The site on this alphaproteobacterial glycosyltransferase posed a mixed chemical problem: it was rich in positively charged arginines, yet these lay among nonpolar leucine, isoleucine, proline and tryptophan side chains. A binder had to accommodate both kinds of surface.

Target sequence: MRCARHLIIFARRPRLGSGKRRLARDIGAIEALRFQRVMLVRLLRRLGGDPRWTTWLGITPDRSGPWPRGIATLPQGGGDLGQRMARVARHMPPGPVVIIGSDIPDIAASDIAAAFRALGSKSAVFGPARDGGYWLVGLRRRPRFIDPFANVRWSSEHALADTLANLAGKEVAMLRTLSDIDDGEAWRVNGRREASYACSHV

Starting 72-residue minibinder: MDDDEEFEGIGDAFKNDKQIKKFIKVMFSFFGMTPDPDQIKELVPKLRRFQEQGFSDEEIEDKLDEIVEKFQ

Co-folded model of the target and the binder:
Amino acid sequence: MRCARHLIIFARRPRLGSGKRRLARDIGAIEALRFQRVMLVRLLRRLGGDPRWTTWLGITPDRSGPWPRGIATLPQGGGDLGQRMARVARHMPPGPVVIIGSDIPDIAASDIAAAFRALGSKSAVFGPARDGGYWLVGLRRRPRFIDPFANVRWSSEHALADTLANLAGKEVAMLRTLSDIDDGEAWRVNGRREASYACSHV
Amino acid sequence: MDDDEEFEGIGDAFKNDKQIKKFIKVMFSFFGMTPDPDQIKELVPKLRRFQEQGFSDEEIEDKLDEIVEKFQ
């Protein structure tokens, strides 16, 4: 029997006044919340029903909810982003693990499939973000789990480079570069489409 | 320093009925729903009563999420 493929979508519970602070300043707190919730729901629908992998929602805070039904949740736990990613990746049943963020509207099922294909032969795979971070990390976890997230400068332009340094000597694949929606300009260009809505009707 | 839970929402998100109605629509959409006009008419004064009772915006959000989730 072949090992299952595990997709973990990391999400902070979208709350009024939390996260996406630049976006909320530009378009208001309620519209920023609407955008965050819509993006998450669309991502879960797009990726969560794909039979090529098992989808998990890695939640923070640990006891947050309620969340949309139909997807298994697990807590990220405490610590920095690296500690949280390592924890959830280590706890998965056997098989490769792919972790993505929830705030990038352009992530497609083909991106996830490409990540798992790369992990057939590569130790790790990354989807680089334009800001020096990454929107995807995948780990083959064979012959063993290797934690690449120690001593990474999170929330900085160095996050990908620091993570890659922890994987020195391992074969790594790179996927396409993407950007998240983090301000009103990006929202107007990339995220506004169907999220622009008929607020004018009651 | 900076943290992930920075609150930038200066001013009152629930200042008027228009904002409250918008918020209610956002809460329903998270569960794949759209509120009908009768649900909005019911929930607007309920949210205002929570404000009058002294609940924080965070507590009101939690209460509304629980109410809306039950409509699924």

All structures and effects described here were computed from predicted complexes, and none was measured. Each mutant was built from, and compared with, the best design so far, called the reference. Mutations always refer to the binder.

## Mutant 1: K22W

Lys22, in the binder's first helix, rested on target Ile30. Versus the reference, the K22W mutant was predicted to be the weaker binder. Tryptophan reached target Ile30 and Arg34, but binder Glu61 lost its salt bridge to target Arg15, so the added bulk may have disturbed pairing elsewhere.

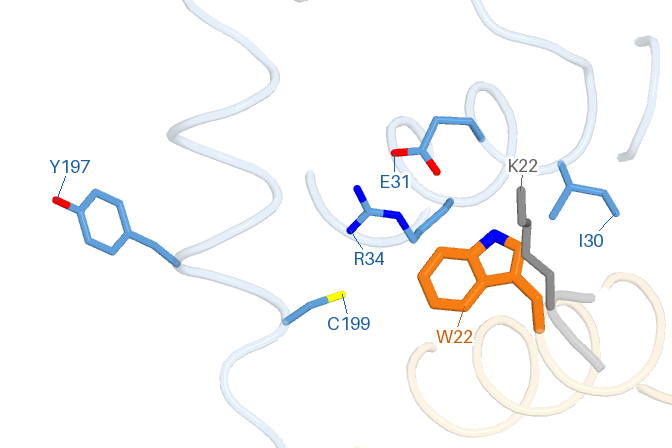
K22W near target Ile30, Glu31 and Arg34, with the old side chain gray, the new one orange and target residues blue. Here and below, any dashes link polar atoms that lie close in one sampled model; the description keeps to bonds found in a majority of the models.

## Mutant 2: E6N+K22T+F31Y+E61D

Binder Glu6 paired with target Arg21, Lys22 touched Ile30, and Phe31 lay against Pro66 and Trp67. Binder Glu61 bridged target Arg15 and Arg37 and hydrogen-bonded to the Leu16 backbone. Predicted binding strength was lower than for the reference. The pose shifted, and although Tyr31 formed hydrogen bonds to target Arg13 and Pro66, the Arg21 and Arg15 bridges from positions 6 and 61 disappeared and Thr22 only grazed Ile30. No single mutation could be blamed.

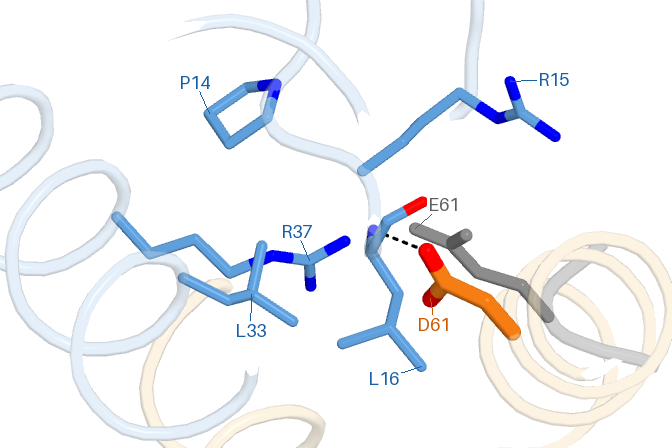
E61D beside target Arg15, Leu16 and Arg37.

## Mutant 3: Q72E

The binder's terminal Gln72 lay against target Arg69. Q72E left modelled binding essentially unchanged. Glutamate added a salt bridge to that arginine, perhaps too exposed to water to matter.

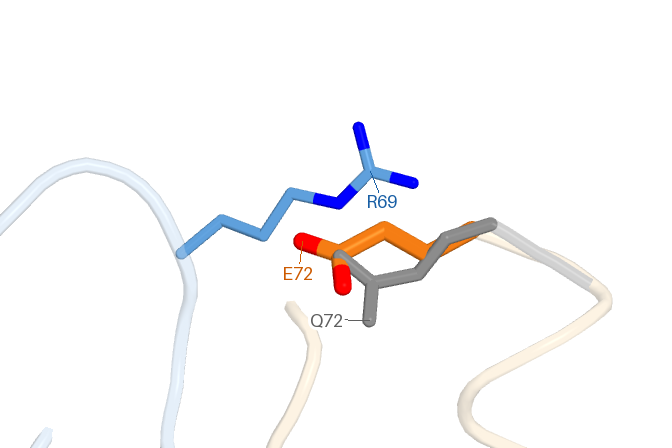
Q72E beside target Arg69.

## Mutant 4: E61R

Glu61, in the binder's third helix, paired with target Arg15 and Arg37. With E61R in place, the reference was expected to be much the better binder. The mutant could not be placed reliably on the target, probably because it brought positive charge into an arginine cluster.

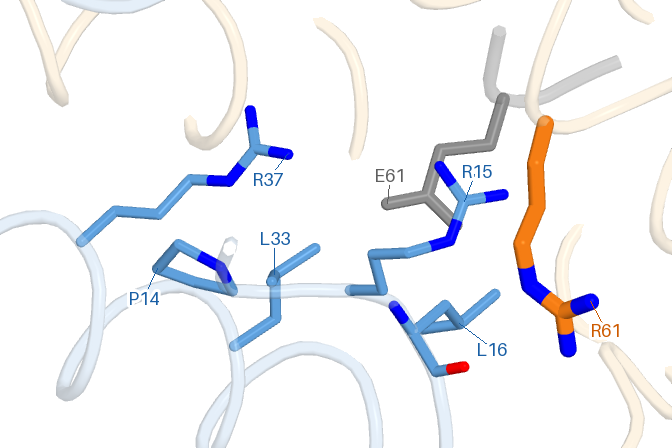
E61R laid onto the earlier pose, near target Arg15, Leu16 and Arg37.

## Mutant 5: E69M

Binder Glu69 touched target Pro66 and paired with Arg69. The E69M mutant was predicted to bind about as well as the reference. Methionine lay against both target residues, suggesting that the salt bridge was dispensable.

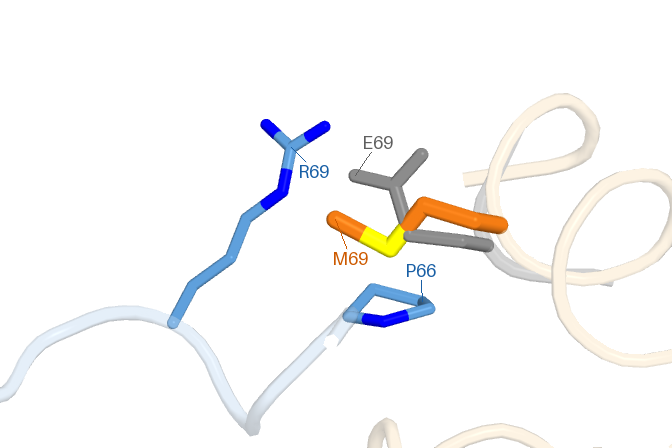
E69M beside target Pro66 and Arg69.

## Mutant 6: F7R

Phe7, in the binder's N-terminal loop, rested on target Gly17. Computed binding strength for F7R was higher than for the reference, and this mutant became the new reference. Arg7 held no persistent target contact in this model, so the contacts did not explain the gain.

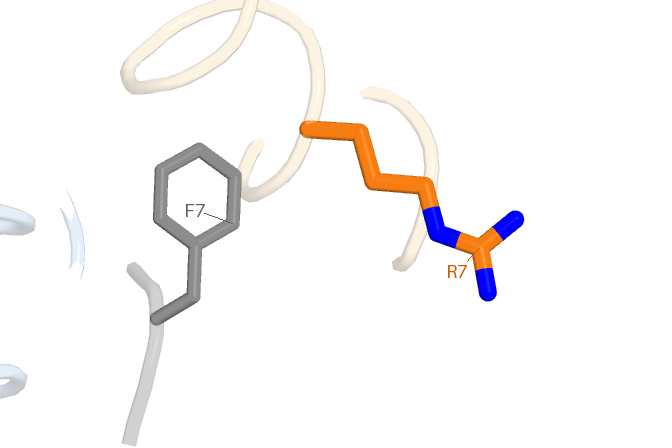
F7R, with the old binder laid onto the new pose and no target residue close enough to draw.

## Mutant 7: G9T+E61D+D62P+E69F

Binder Gly9 grazed target Ala29, Glu61 paired with Arg37, Asp62 paired with Arg15, and Glu69 engaged Pro66 and Arg69. Together the mutations weakened predicted binding. Asp61 bridged both target Arg15 and Arg37, and Phe69 lay against Pro66 and Arg69, but the pose shifted. Proline may have strained the binder's third helix, although its effect was not isolated.

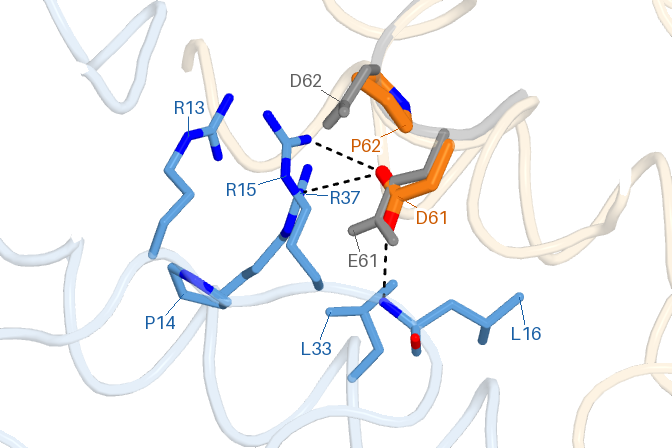
E61D+D62P near target Arg15, Leu16 and Arg37.

## Mutant 8: E6N+A13V+S29A+F31Y

Binder Glu6 and Ser29 had no lasting target contacts in this reference, while Ala13 touched target Ile30 and Phe31 lay against Pro66 and Trp67. With these mutations, the reference was outperformed in the prediction, and all were carried forward.

Binder Val13 reached target Leu16 as well as Ile30, and Ala29 brushed Val41. Binder Tyr31 kept the ring packing and added a hydrogen bond to target Arg13. Both the fuller nonpolar contact and the hydroxyl plausibly helped. However, E6N and F31Y had also appeared in the unfavorable mutant 2, so credit belonged to the combination.

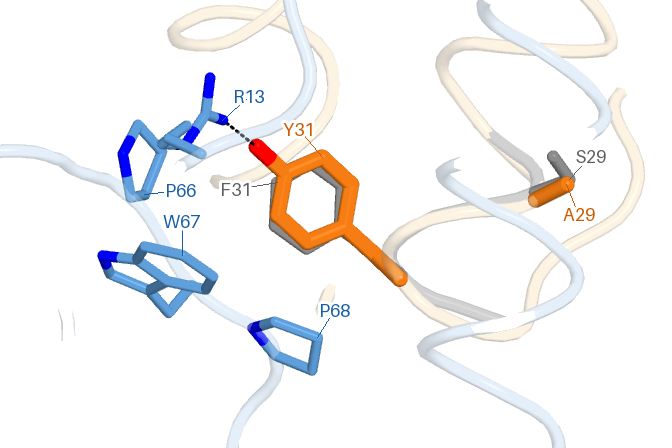
S29A+F31Y, with target Arg13, Pro66, Trp67 and Pro68.

## Mutant 9: F30D+E61A

Binder Phe30 sat among target Pro14, Arg37, Leu40, Trp67 and Pro68, while Glu61 held Arg37 and the Leu16 backbone. Versus the reference, this mutant was predicted to be by far the weaker binder. No reliable complex emerged. Placing a charge in a largely nonpolar pocket and removing an arginine's acidic partner could each have contributed.

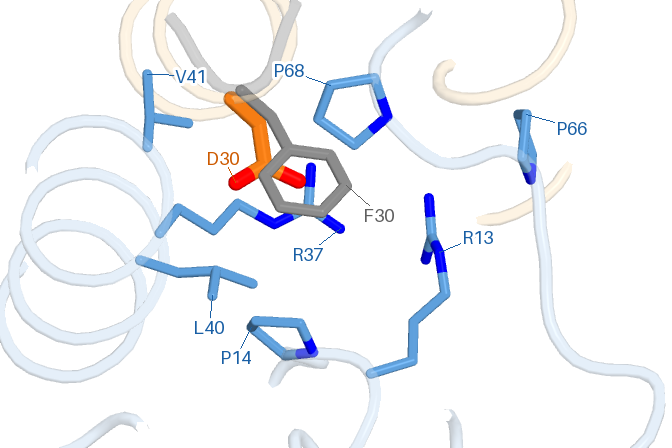
F30D laid onto the earlier pose, among target Pro14, Arg37, Leu40 and Pro68.

## Mutant 10: D65G

Asp65, in the binder's third helix, formed salt bridges with target Arg13 and Arg37. Modelled binding strength for D65G fell below that of the reference. Both bridges vanished and the pose shifted. The lost charge was a likely cause, though glycine may also have loosened the helix.

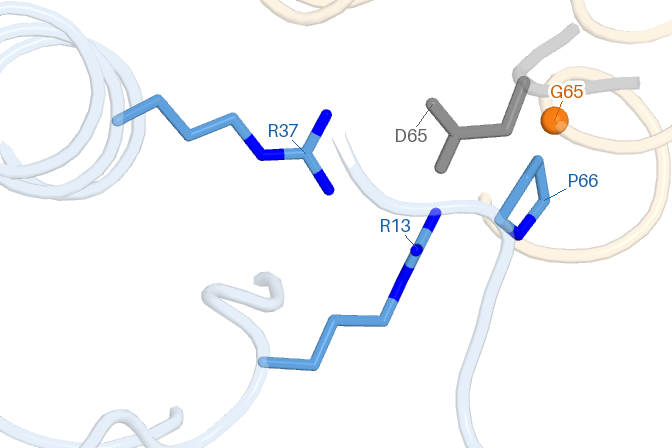
D65G near target Arg13, Arg37 and Pro66.

## Mutant 11: D62V+E69G

Binder Asp62 paired with target Arg15, and Glu69 touched Pro66. D62V+E69G strengthened predicted binding and became the reference. Both new residues made only glancing contact. Elsewhere, binder Phe30 regained target Val41, the Glu58 backbone hydrogen-bonded to Arg15, and Gln72 bonded to the Trp67 backbone. Removing these peripheral acids may have let neighboring residues settle better, but the mutations were not tested separately.

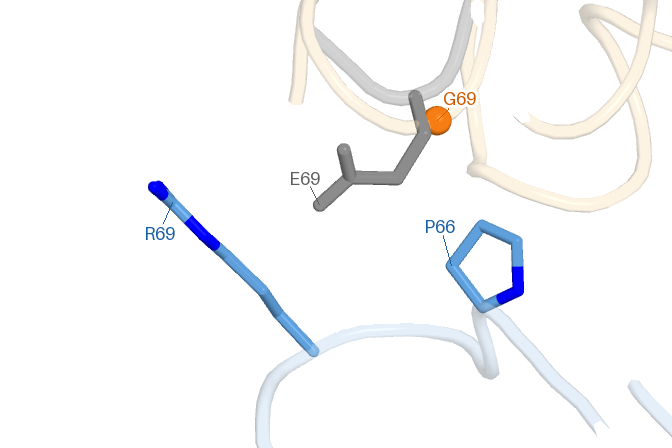
E69G near target Pro66 and Arg69.

## Mutant 12: E61R+Q72L

Binder Glu61 bridged target Arg15 and Arg37, and Gln72 hydrogen-bonded to the backbone of Trp67 and Arg69. With these mutations in place, the reference was expected to remain far the better binder. Arg61 sat close to the like charges of target Arg13, Arg15 and Arg37, and Leu72 lost the side-chain hydrogen bonds. Since E61R alone had been highly unfavorable, repulsion probably dominated.

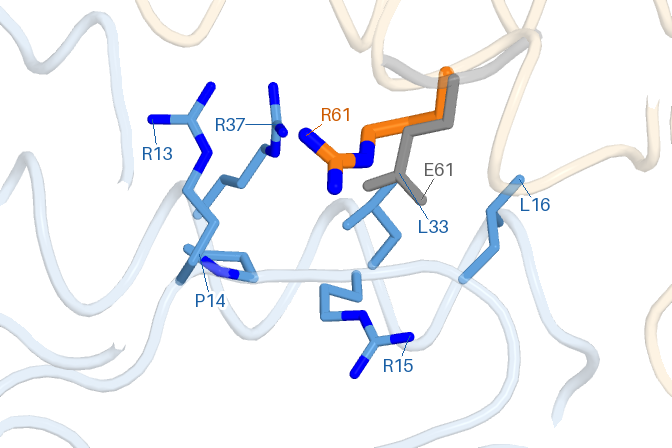
E61R near target Arg13, Arg15 and Arg37.

## Mutant 13: D2N

Asp2, near the binder's N-terminus, had no lasting contact with the target. The D2N mutant was predicted to be about as good a binder as the reference. Asparagine was equally unengaged, consistent with a position outside the interface.

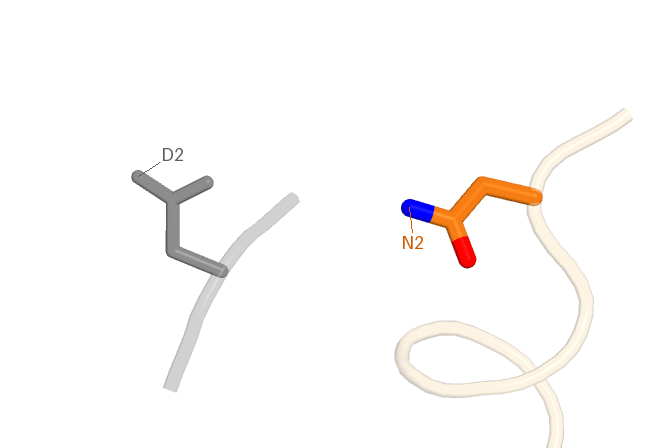
D2N, with the old binder laid onto the new pose and no target residue close enough to draw.

## Mutant 14: F14Y+Y31F+E58D+D65E

Binder Phe14 grazed target Leu16, Tyr31 hydrogen-bonded to Arg13 and the Pro66 backbone, Glu58 bonded through its backbone to Arg15, and Asp65 bridged Arg13 and Arg37. Computed binding strength was lower than for the reference. Tyr14 packed against target Leu16, and Asp58 and Glu65 preserved their predecessors' contacts. However, Phe31 could not make the hydroxyl's hydrogen bonds, and binder Glu61 lost its bridge to target Arg37. Either loss might have accounted for the decline.

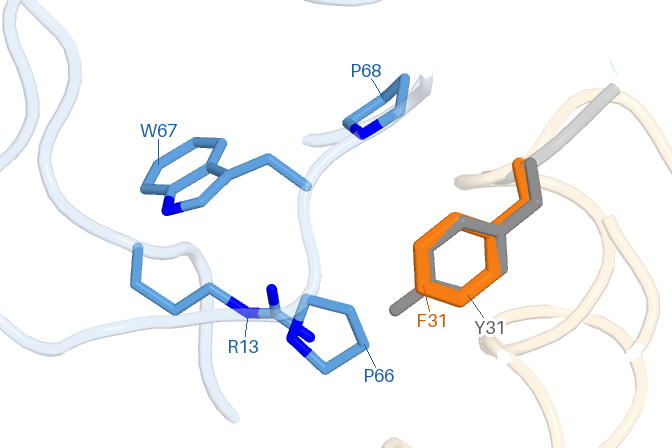
Y31F beside target Arg13, Pro66 and Trp67.

## Mutant 15: K22N+F23Y

Binder Lys22 touched target Ile30 and paired with Glu31, while Phe23 lay against Leu16 and Ile30. K22N+F23Y weakened modelled binding. Asn22 lost the salt bridge and scarcely reached target Ile30, and Tyr23 exchanged Ile30 for Leu33. Thinner coverage of this nonpolar patch was a plausible cause, along with the lost charge pair.

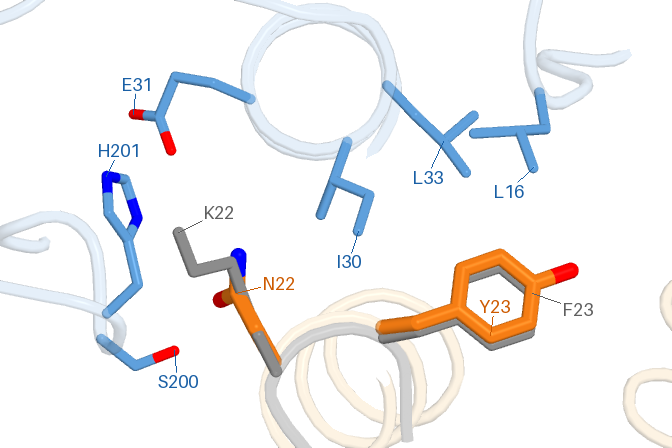
K22N+F23Y near target Leu16, Ile30, Glu31 and Leu33.

## Mutant 16: F30I+E66I

Binder Phe30 contacted target Arg37, Leu40, Val41, Trp67 and Pro68, whereas binder Glu66 only brushed target Pro66. With these mutations in place, the reference was predicted to stay the better binder. Binder Ile30 picked up target Arg13 and Pro14 but lost Val41 and Pro68, and Ile66 remained marginal. The branched side chain probably filled the pocket less well than the flat ring, although F30I was not tested alone.

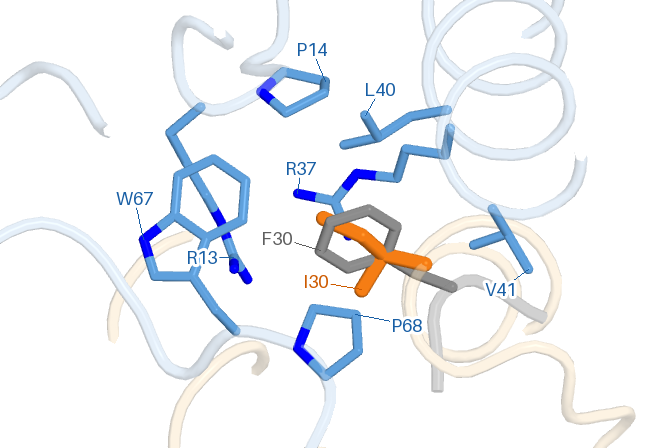
F30I among target Arg37, Leu40, Val41, Trp67 and Pro68.

## The final design and the site's preferences

The best design was mutant 11, which carried E6N+F7R+A13V+S29A+F31Y+D62V+E69G. Its interface was modelled with confidence, and it was predicted to bind far better than the starting design.

Final sequence: MDDDENREGIGDVFKNDKQIKKFIKVMFAFYGMTPDPDQIKELVPKLRRFQEQGFSDEEIEVKLDEIVGKFQ

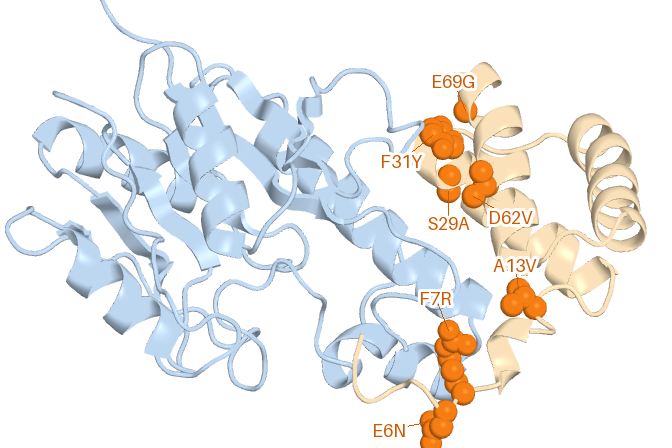
The final complex, with the target pale blue, the binder pale orange and side chains that differ from the start as orange spheres.

The predictions favored acidic side chains at binder positions 61 and 65, facing target Arg13, Arg15 and Arg37. They favored phenylalanine at position 30, in the pocket lined by target Leu40, Val41, Trp67 and Pro68, with tyrosine at 31 to combine packing and hydrogen bonding. Binder Val13, Phe23 and the long side chain of Lys22 suited the target's Leu16 and Ile30 patch. The support for positions 13, 23, 30 and 31 came only from combined mutations.

Acidity was not needed everywhere: the best design lacked it at binder positions 62 and 69, and adding it at 72 brought no predicted gain. The predictions argued most strongly against positive charge at 61. They also disfavored glycine at 65, tryptophan at 22, and combinations that removed the ring at 30 or put proline in the third helix.